Designing a minibinder for a bacterial tautomerase family protein

Target sequence: MPYINVRLMEDVLTPEQKQTIAEGITETLVRVIGEPIRGATWVLIDDIRSGQLVIGGDALTTDGVKQLLGSVPAAV

Starting binder: DDEDKIYFLEIEITLDVNEKEKEKKGAKIKDLEKFFNSDVEVEPKGDRLTATIFAESDDPDELIKEALDDFEKLVKILKQ

A model of the two together, with the target as the first chain:
């Protein structure tokens, strides 16, 4: 059964936009795979609050996550 | 930061696969990487395959659109 996890920092999307992407994911699976997959599709949206992603002991803001994952970790 | 504001979103899909399908689907995703709007990574591990789309955009509406476009491409590869 497909399990989809959507991860983002808080305040990136509004609640309405989050619903749009979750519904879009489900409809994409239905369109490509078929209607029977609709009831078996799980979509979890995982908001990370600003300051609650901690890497190397440093809490990161919404803006900082991509840059850190693509670069050398900062020394603390 | 004060550079262009870039918004990030990950779509991760995990499915159960046997070892043969794990290698086949993983290789296919890598061969087709250039057709995605975003970076896509595939991690075969044990009896599971995880594929992750790393979408980014300076506009939340474009972020959703691009992520969903890439998700459709990914699902079509995985459907095989």
């Amino acid at each position: 059964m497909p399990y989809i996890n959507v991860r983002l920092m808080e305040d990136v999307l509004t609640p309405e936009q989050k619903q749009t992407i979750a519904e879009g994911i489900t409809e994409t699976l239905v369109r490509v795979i078929g209607e029977p997959i609709r009831g078996a599709t799980w979509v979890l949206i995982d908001d990370i609050r600003s300051g609650q992603l901690v890497i190397g002991g440093d809490a990161l803001t919404t803006d900082g996550v991509k840059q850190l994952l693509g670069s050398v970790p900062a020394a603390v | 930061d004060d550079e262009d504001k870039i918004y990030f979103l990950e779509i991760e899909i995990t499915l159960d696969v046997n070892e043969k399908e794990k290698e086949k689907k993983g290789a296919k995703i890598k061969d087709l990487e250039k057709f995605f709007n975003s970076d896509v990574e595939v991690e075969p591990k044990g009896d599971r395959l995880t594929a992750t789309i790393f979408a980014e955009s300076d506009d939340p509406d474009e972020l959703i659109k691009e992520a969903l476009d890439d998700f459709e491409k990914l699902v079509k590869i995985l459907k095989q």

All structures here are computed models, so read every effect on binding as a prediction, not a measurement.

Problem 1. Are the binder substitutions Tyr7Ile, Ile13Val and Lys76Tyr predicted to harm or help the complex?

Solution. Neither; they are roughly neutral. Loop position 7 still meets target Val12, strand position 13 target Ile4, and helix position 76 target Val32, although a few contacts elsewhere lapse. The starting design remains the template, the best design so far, on which each variant is built.

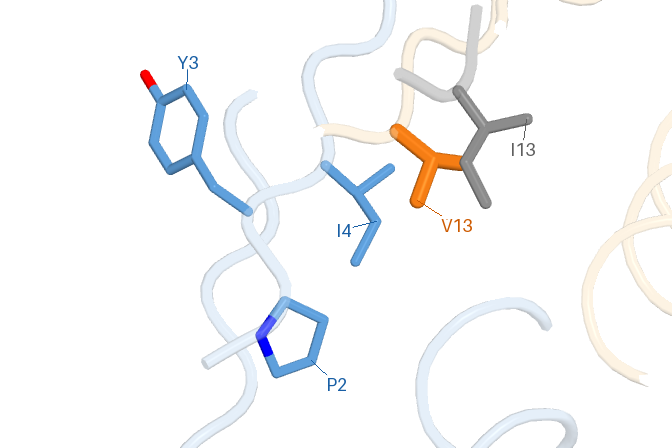
Ile13Val beside target Pro2, Tyr3 and Ile4, with the old side chain gray, the new one orange and target residues blue. In every panel, a dashed line is a polar contact in that particular model; only those that persist from model to model count as bonds in the text.

Problem 2. Characterise the predicted effect of Glu3Asp, Phe8Tyr, Ile11Thr and Leu68Ile on binding.

Solution. Neutral, so the template stays. Binder Tyr8 gains target Leu69, while Thr11 and Ile68 both loosen their hold on target Ile25. Ile68 keeps target Ile21 and Gly24, suggesting that a similar aliphatic side chain can serve in this helix position.

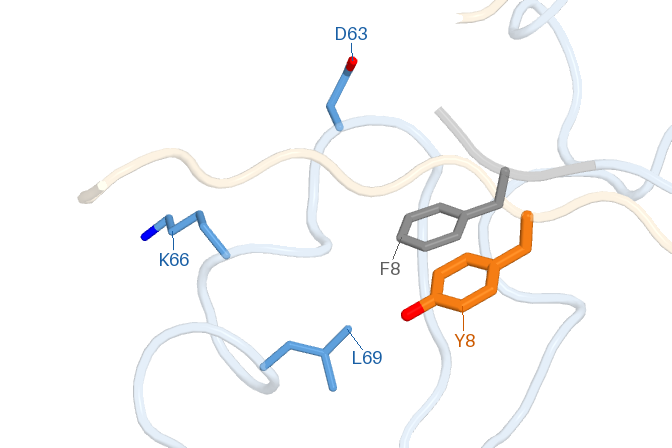
Phe8Tyr with target Asp63, Lys66 and Leu69.

Problem 3. Should the Ile13Leu, Leu68Ala, Val75Phe variant be considered a downgrade from the template?

Solution. Yes, a large predicted downgrade. No reliable bound arrangement emerges, so there are no new contacts to read. Alanine may leave a gap where binder Leu68 covered target Ile21, Gly24 and Ile25, and phenylalanine may crowd the space Val75 filled among target Leu29, Val32 and Ile33.

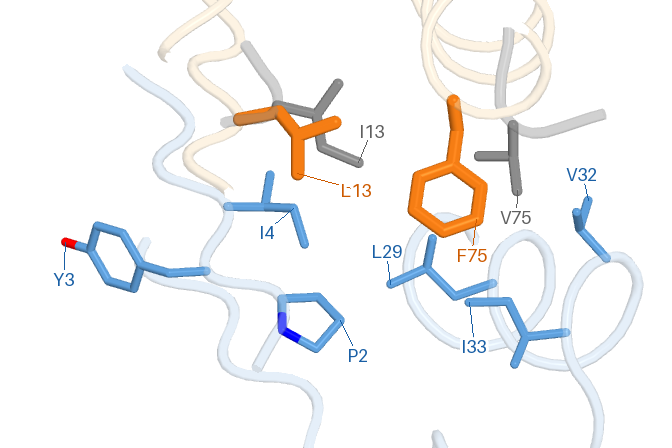
Val75Phe and Ile13Leu with target Ile4, Leu29, Val32 and Ile33.

Problem 4. If Glu3Tyr, Ile13Val, Ile64Phe and Lys79Leu were the only differences from the template, would binding remain the same?

Solution. No, it is predicted to decrease. In the binder's helix, Phe64 trades target Ile21 for Thr20, and Leu79 cannot make lysine's hydrogen bond to the backbone of target Val32. These are likelier causes than Ile13Val, which was tolerated earlier.

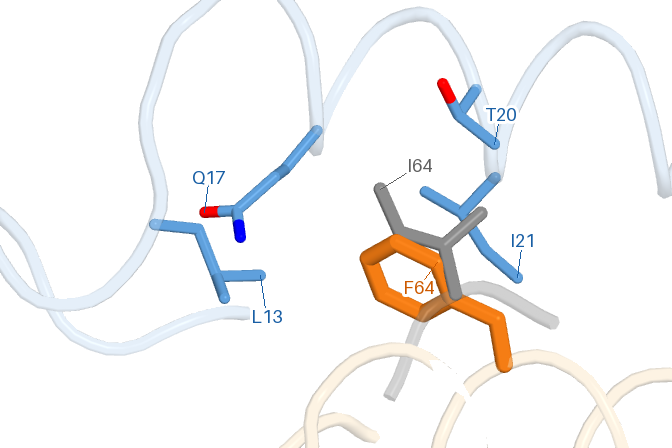
Ile64Phe with target Leu13, Gln17, Thr20 and Ile21.

Problem 5. Classify the predicted effect of Leu9Val, Glu72Ile and Lys76His on binding as increased, decreased or unchanged.

Solution. Decreased. The shorter Val9 in the binder's loop only grazes target Val6 and Ile21, which leucine pressed against. Binder Ile72 keeps target Thr28 but gives up the salt bridge to target Arg31, while His76 retains target Val32. Either loss could contribute.

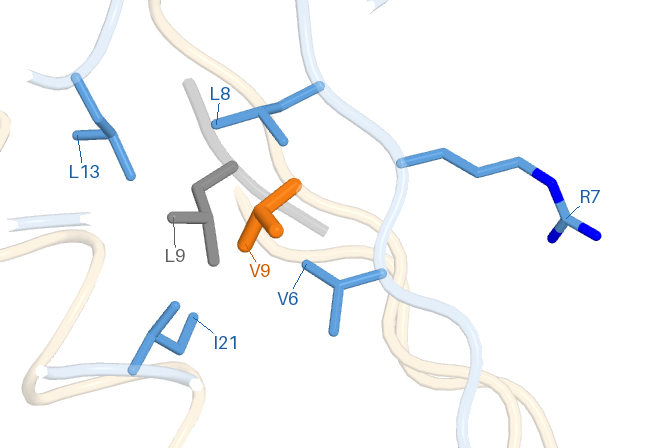
Leu9Val with target Val6, Arg7, Leu8 and Ile21.

Problem 6. Are Phe8His, Leu9Met and Glu19Leu harmful or helpful to the complex?

Solution. Neither; the modelled effect is roughly neutral, and the template stays. Binder Met9 keeps target Val6 and Ile21 and adds Leu8, so its length seems to preserve what valine lost. Position 8 makes only slight contact either way, and position 19 no lasting contact.

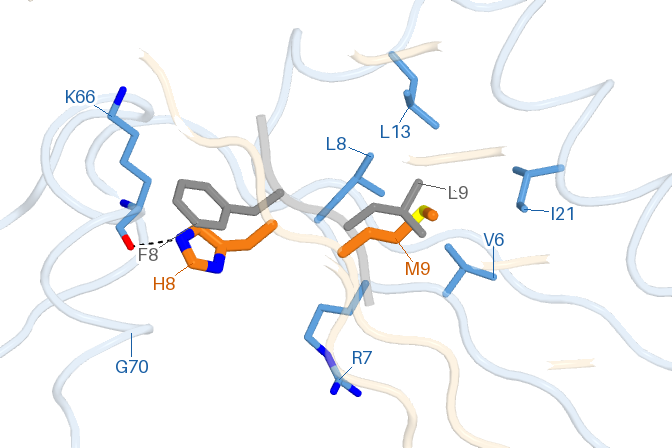
Leu9Met and Phe8His with target Val6, Arg7, Leu8 and Ile21.

Problem 7. Characterise the effect of Ile11Pro, Glu12Leu and Leu63Lys on binding.

Solution. Unfavourable: predicted binding suffers. The binder shifts, losing the backbone hydrogen bonds from its positions 12 and 14 to target Asn5 and Tyr3, along with both salt bridges to target Arg7. Proline has no amide hydrogen and fits poorly within a strand, so Pro11 may disrupt the pairing.

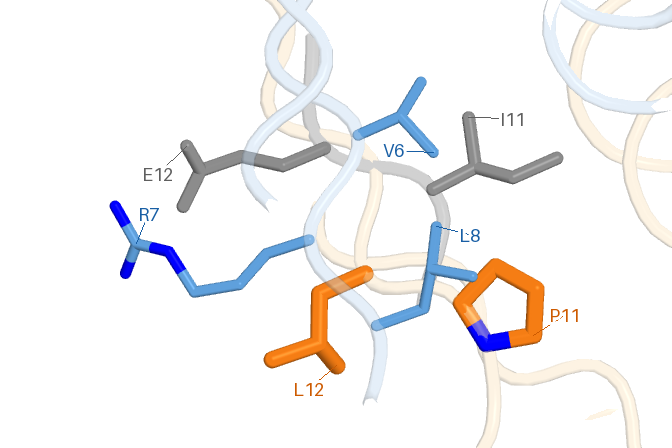
Ile11Pro and Glu12Leu with target Val6, Arg7 and Leu8, the old binder laid onto the new pose.

Problem 8. Should the Asp1Asn, Glu12Ile, Pro60Arg, Phe71Tyr variant be considered a downgrade?

Solution. Yes, a predicted downgrade. Binder Ile12 keeps its backbone pairing but forfeits the salt bridge to target Arg7. Tyr71 hydrogen-bonds to the backbone of target Ile25 but loses Leu29; a hydroxyl may suit this nonpolar pocket poorly. Binder Arg60's new hydrogen bond to the backbone of target Val12 does not rescue the variant.

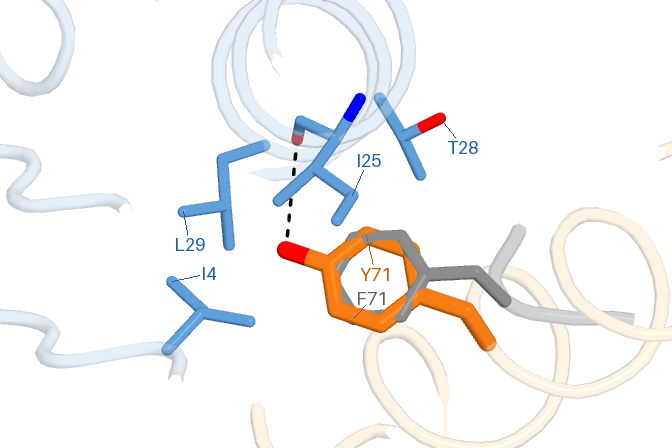
Phe71Tyr with target Ile4, Ile25, Thr28 and Leu29.

Problem 9. With only Phe8Asn, Glu12Ile and Leu68Glu changed, would binding remain the same?

Solution. No, it is expected to decrease. Binder Ile12 again lacks the salt bridge to target Arg7, and Glu68 merely brushes target Ile21, Gly24 and Ile25. Placing a carboxylate against this greasy helix face is probably costly.

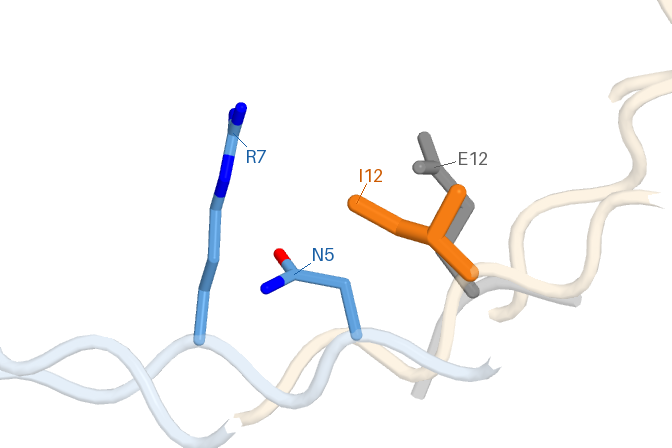
Glu12Ile with target Asn5 and Arg7.

Problem 10. Classify the predicted effect of Phe8Gln, Glu10Arg and Glu72Leu on binding.

Solution. Decreased. Binder Arg10 keeps its backbone bond to target Arg7 but brings a like charge close to it, and binder Glu12 loses its own salt bridge there. Leu72 lies against target Arg31 without pairing with its charge. The lost charge complementarity plausibly explains the decline.

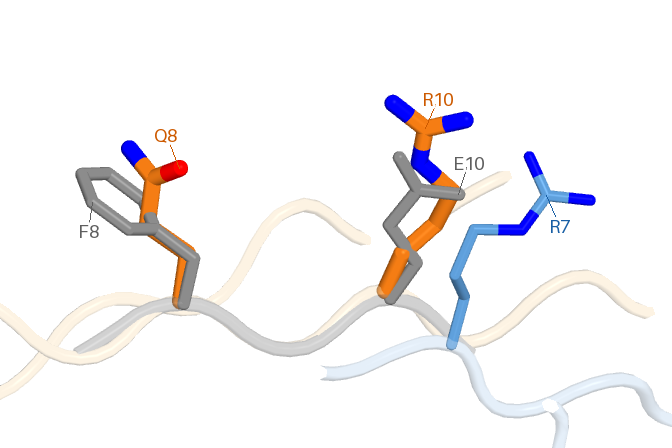
Glu10Arg and Phe8Gln with target Arg7, the old binder laid onto the new pose.

Problem 11. Do Phe8Leu, Glu10Met and Glu56Leu harm or help the complex?

Solution. Neither; predicted binding is about the same, and the template stays. Binder Met10 keeps the backbone bond and replaces the salt bridge with side-chain packing against target Arg7, while Leu8 finds target Leu60. An acid at position 10 therefore appears dispensable.

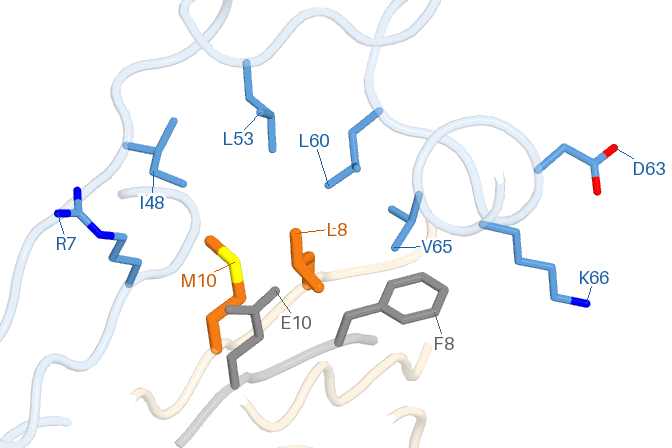
Phe8Leu and Glu10Met with target Arg7, Leu53, Leu60 and Val65.

Problem 12. Characterise the effect of Ser57Ala, Asp58Lys and Lys76Arg on binding.

Solution. Favourable: predicted binding improves, and this variant becomes the template. The contacts do not explain why. Binder loop positions 57 and 58 make no lasting target contact, and Arg76 keeps target Val32 while approaching the like charge of target Arg31.

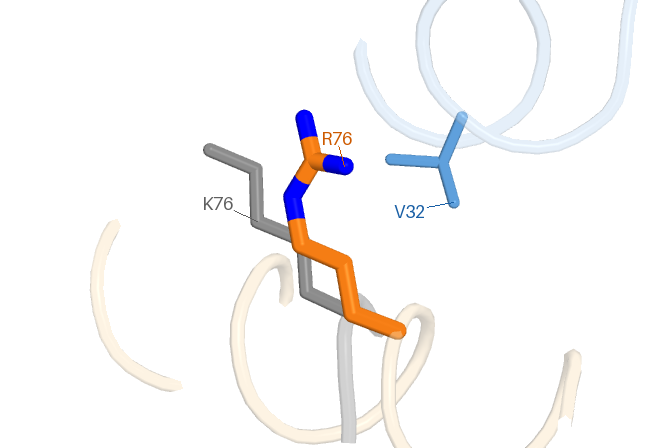
Lys76Arg with target Val32.

Problem 13. Should the Glu12Lys, Ala67Tyr, Leu68Glu variant be considered a downgrade from this template?

Solution. Yes, a predicted downgrade. Binder Lys12 retains the backbone bond to target Asn5 but cannot form a salt bridge with Arg7, and Glu68 loses steady contact with the target helix. Binder Tyr67 reaches target Ile25, apparently too little to compensate.

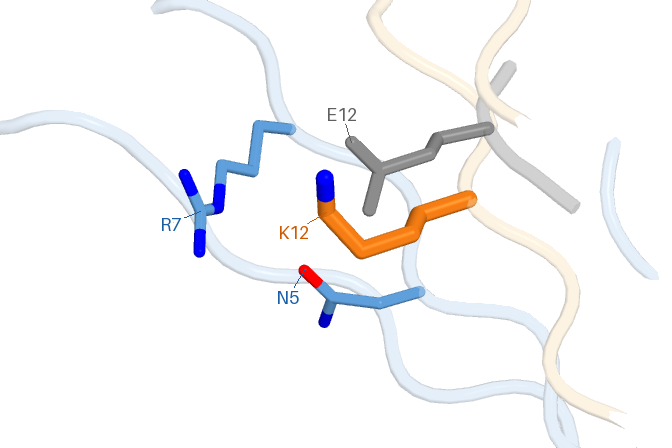
Glu12Lys with target Asn5 and Arg7.

Problem 14. If Tyr7Arg, Phe8Ile and Leu68Phe were the only differences, would binding remain the same?

Solution. No, it is predicted to decrease. Binder Arg7 drops tyrosine's contacts with target Val12 and Lys66, while Ile8 keeps target Leu69 and swaps Gly70 for Val65. Binder Phe68 touches target Ile21 and Gly24 but not Ile25. The tolerated Ile68 did likewise, so any penalty here may come from the ring's bulk.

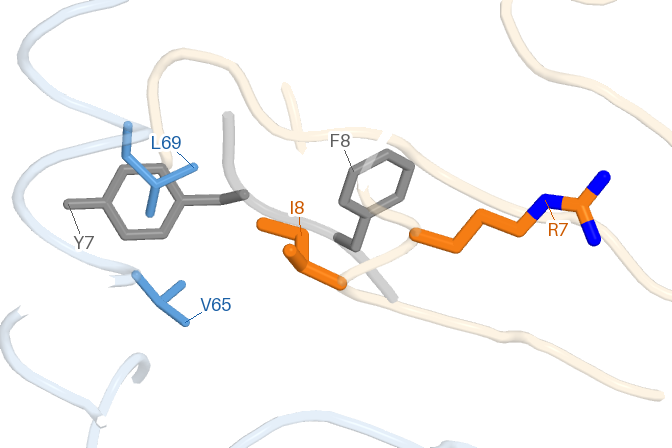
Phe8Ile and Tyr7Arg with target Val65 and Leu69, the old binder laid onto the new pose.

Problem 15. Classify the predicted effect of Asp1Ser, Phe8Pro, Leu9Met and Glu10Pro on binding.

Solution. Increased, and this variant becomes the template. The binder's strand slides by two residues: its Glu12 now pairs with the backbone of target Arg7 instead of Asn5. Binder Met9 moves from target Ile21 to Leu53, Ile11 gains target Leu8, and Ile13 gains target Val6. Pro10 cannot donate the old backbone hydrogen bond to target Arg7, which may encourage the new register, though no substitution is isolated.

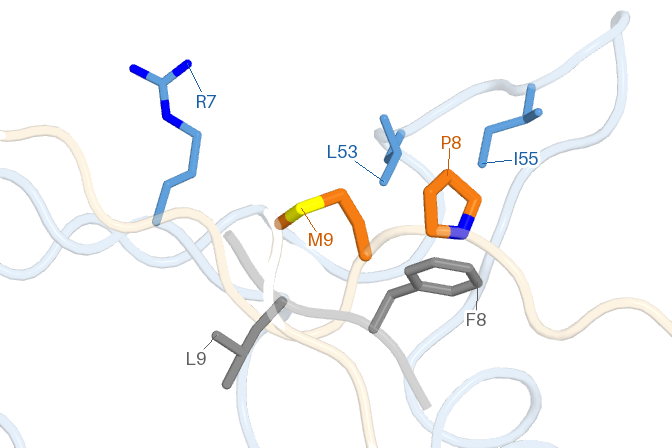
Leu9Met and Phe8Pro with target Arg7, Leu53 and Ile55, the old binder laid onto the new pose.

Problem 16. Are Ile11Leu, Ile64Val and Leu68Gly harmful or helpful to the complex?

Solution. Harmful, by prediction. Binder Leu11 only skims target Leu8, Val64 exchanges target Gln17 for Ile21, and Gly68 has no side chain to cover target Ile21, Gly24 and Ile25. Glycine also tends to destabilise helices, making it a likely contributor.

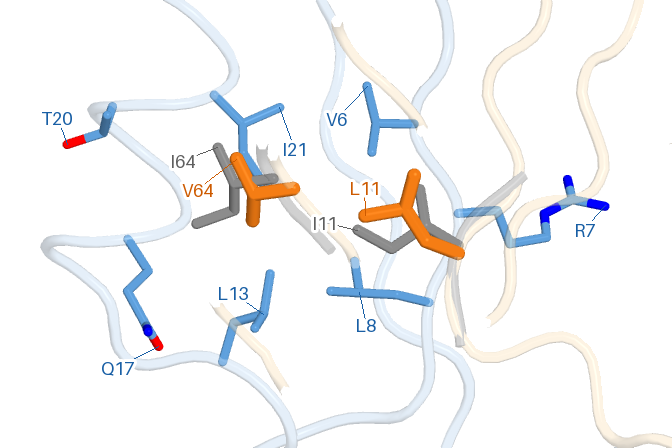
Ile11Leu and Ile64Val with target Leu8, Gln17 and Ile21.

Problem 17. Characterise the effect of Glu3Leu, Ala55Val and Glu66Thr on binding.

Solution. Favourable: modelled binding improves, and all three enter the template. None makes steady contact with the target, so the effect is presumably indirect. Elsewhere, binder Glu12 forms a salt bridge with target Arg7, binder Asp16 settles against target Tyr3, and binder Leu63 meets target Leu69.

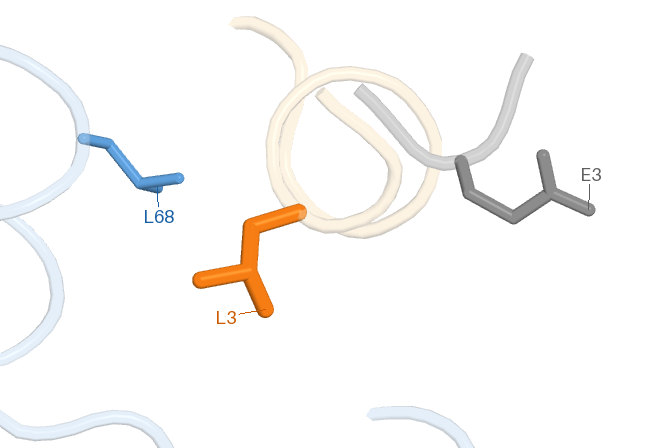
Glu3Leu with target Leu68, the old binder laid onto the new pose.

Problem 18. Should the Tyr7Lys, Ile11Met, Leu63Val variant be considered a downgrade?

Solution. No, it is predicted to be essentially a lateral move, and the template stays. Binder Lys7 abandons target Leu60, Val65 and Leu68, and the salt bridge from binder Glu12 lapses. Binder Val63 keeps target Leu69, while Met11 adds target Val6 and Ile21 to Leu8, perhaps offsetting those losses.

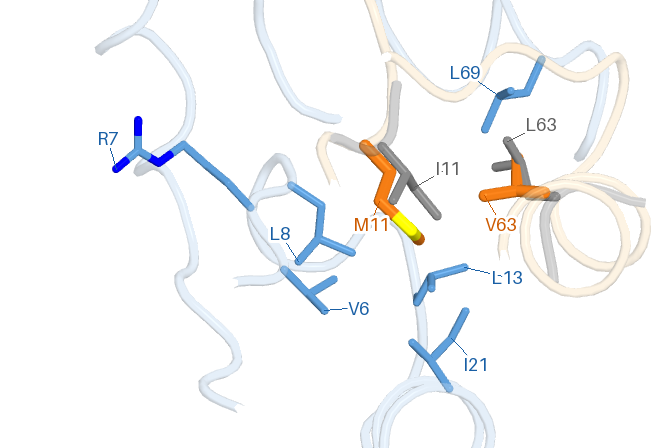
Ile11Met and Leu63Val with target Val6, Leu8, Ile21 and Leu69.

Problem 19. With only Ile13Val, Ala57Ile, Asp59Thr and Val75Thr changed, would binding remain the same?

Solution. Yes, it is predicted to stay about the same, so the template stands. Binder Thr75, shaped much like valine, keeps target Leu29, Val32 and Ile33. Val13 holds target Val6 but loses Ile25, while the binder's loop gains target Leu68 and Leu69 through Ile57, and Val72 through Thr59.

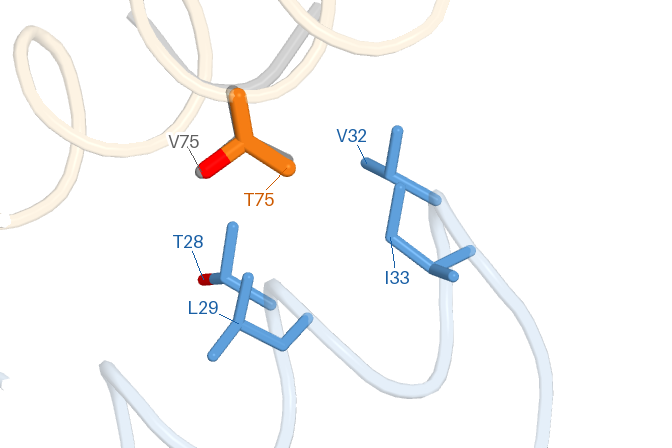
Val75Thr with target Thr28, Leu29, Val32 and Ile33.

The best design overall is variant 17, which also carries the substitutions of variants 12 and 15. It is predicted to bind far better than the start, with a confidently modelled interface.

Final binder: SDLDKIYPMPIEITLDVNEKEKEKKGAKIKDLEKFFNSDVEVEPKGDRLTATIFVEAKDPDELIKTALDDFEKLVRILKQ

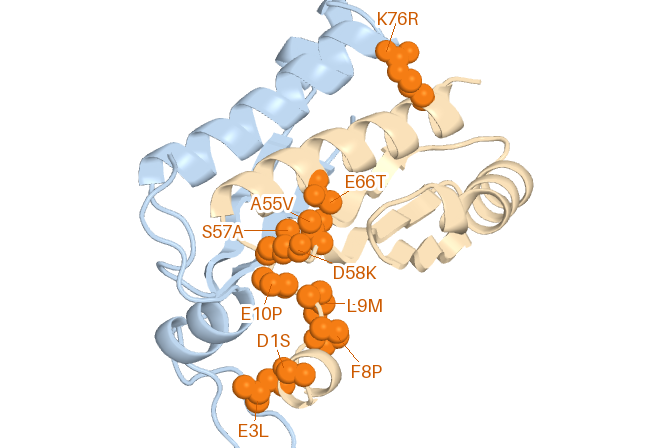
The final complex, with the target pale blue, the binder pale orange and side chains that differ from the start as orange spheres.

The predictions favour a binder that lays a strand along the target's first strand and a helix across its nonpolar helix face. In the preferred register, binder Glu12, Thr14 and Asp16 make backbone hydrogen bonds with target Arg7, Asn5 and Tyr3. Nonpolar side chains at binder 11, 13, 15 and 17 meet target Leu8, Val6, Ile4 and Pro2. Glutamate is favoured at 12, facing target Arg7: every variant replacing it fares worse, though always alongside other substitutions.

On the binder's helix, the models favour isoleucine at 64 against target Gln17 and Ile21, leucine or isoleucine at 68 against target Gly24 and Ile25, and phenylalanine at 71 among target Ile4, Ile25, Thr28 and Leu29. Position 75 suits a small branched side chain. Binder Glu72 pairs with target Arg31, and binder Lys79 bonds to the backbone of target Val32.

The predictions argue against tiny, charged or aromatic residues at binder 68, bulk at 75, positive charge facing target Arg7, and proline within the paired strand, although prolines in the preceding loop accompany an improvement. Because substitutions always come in groups, each of these preferences remains an inference.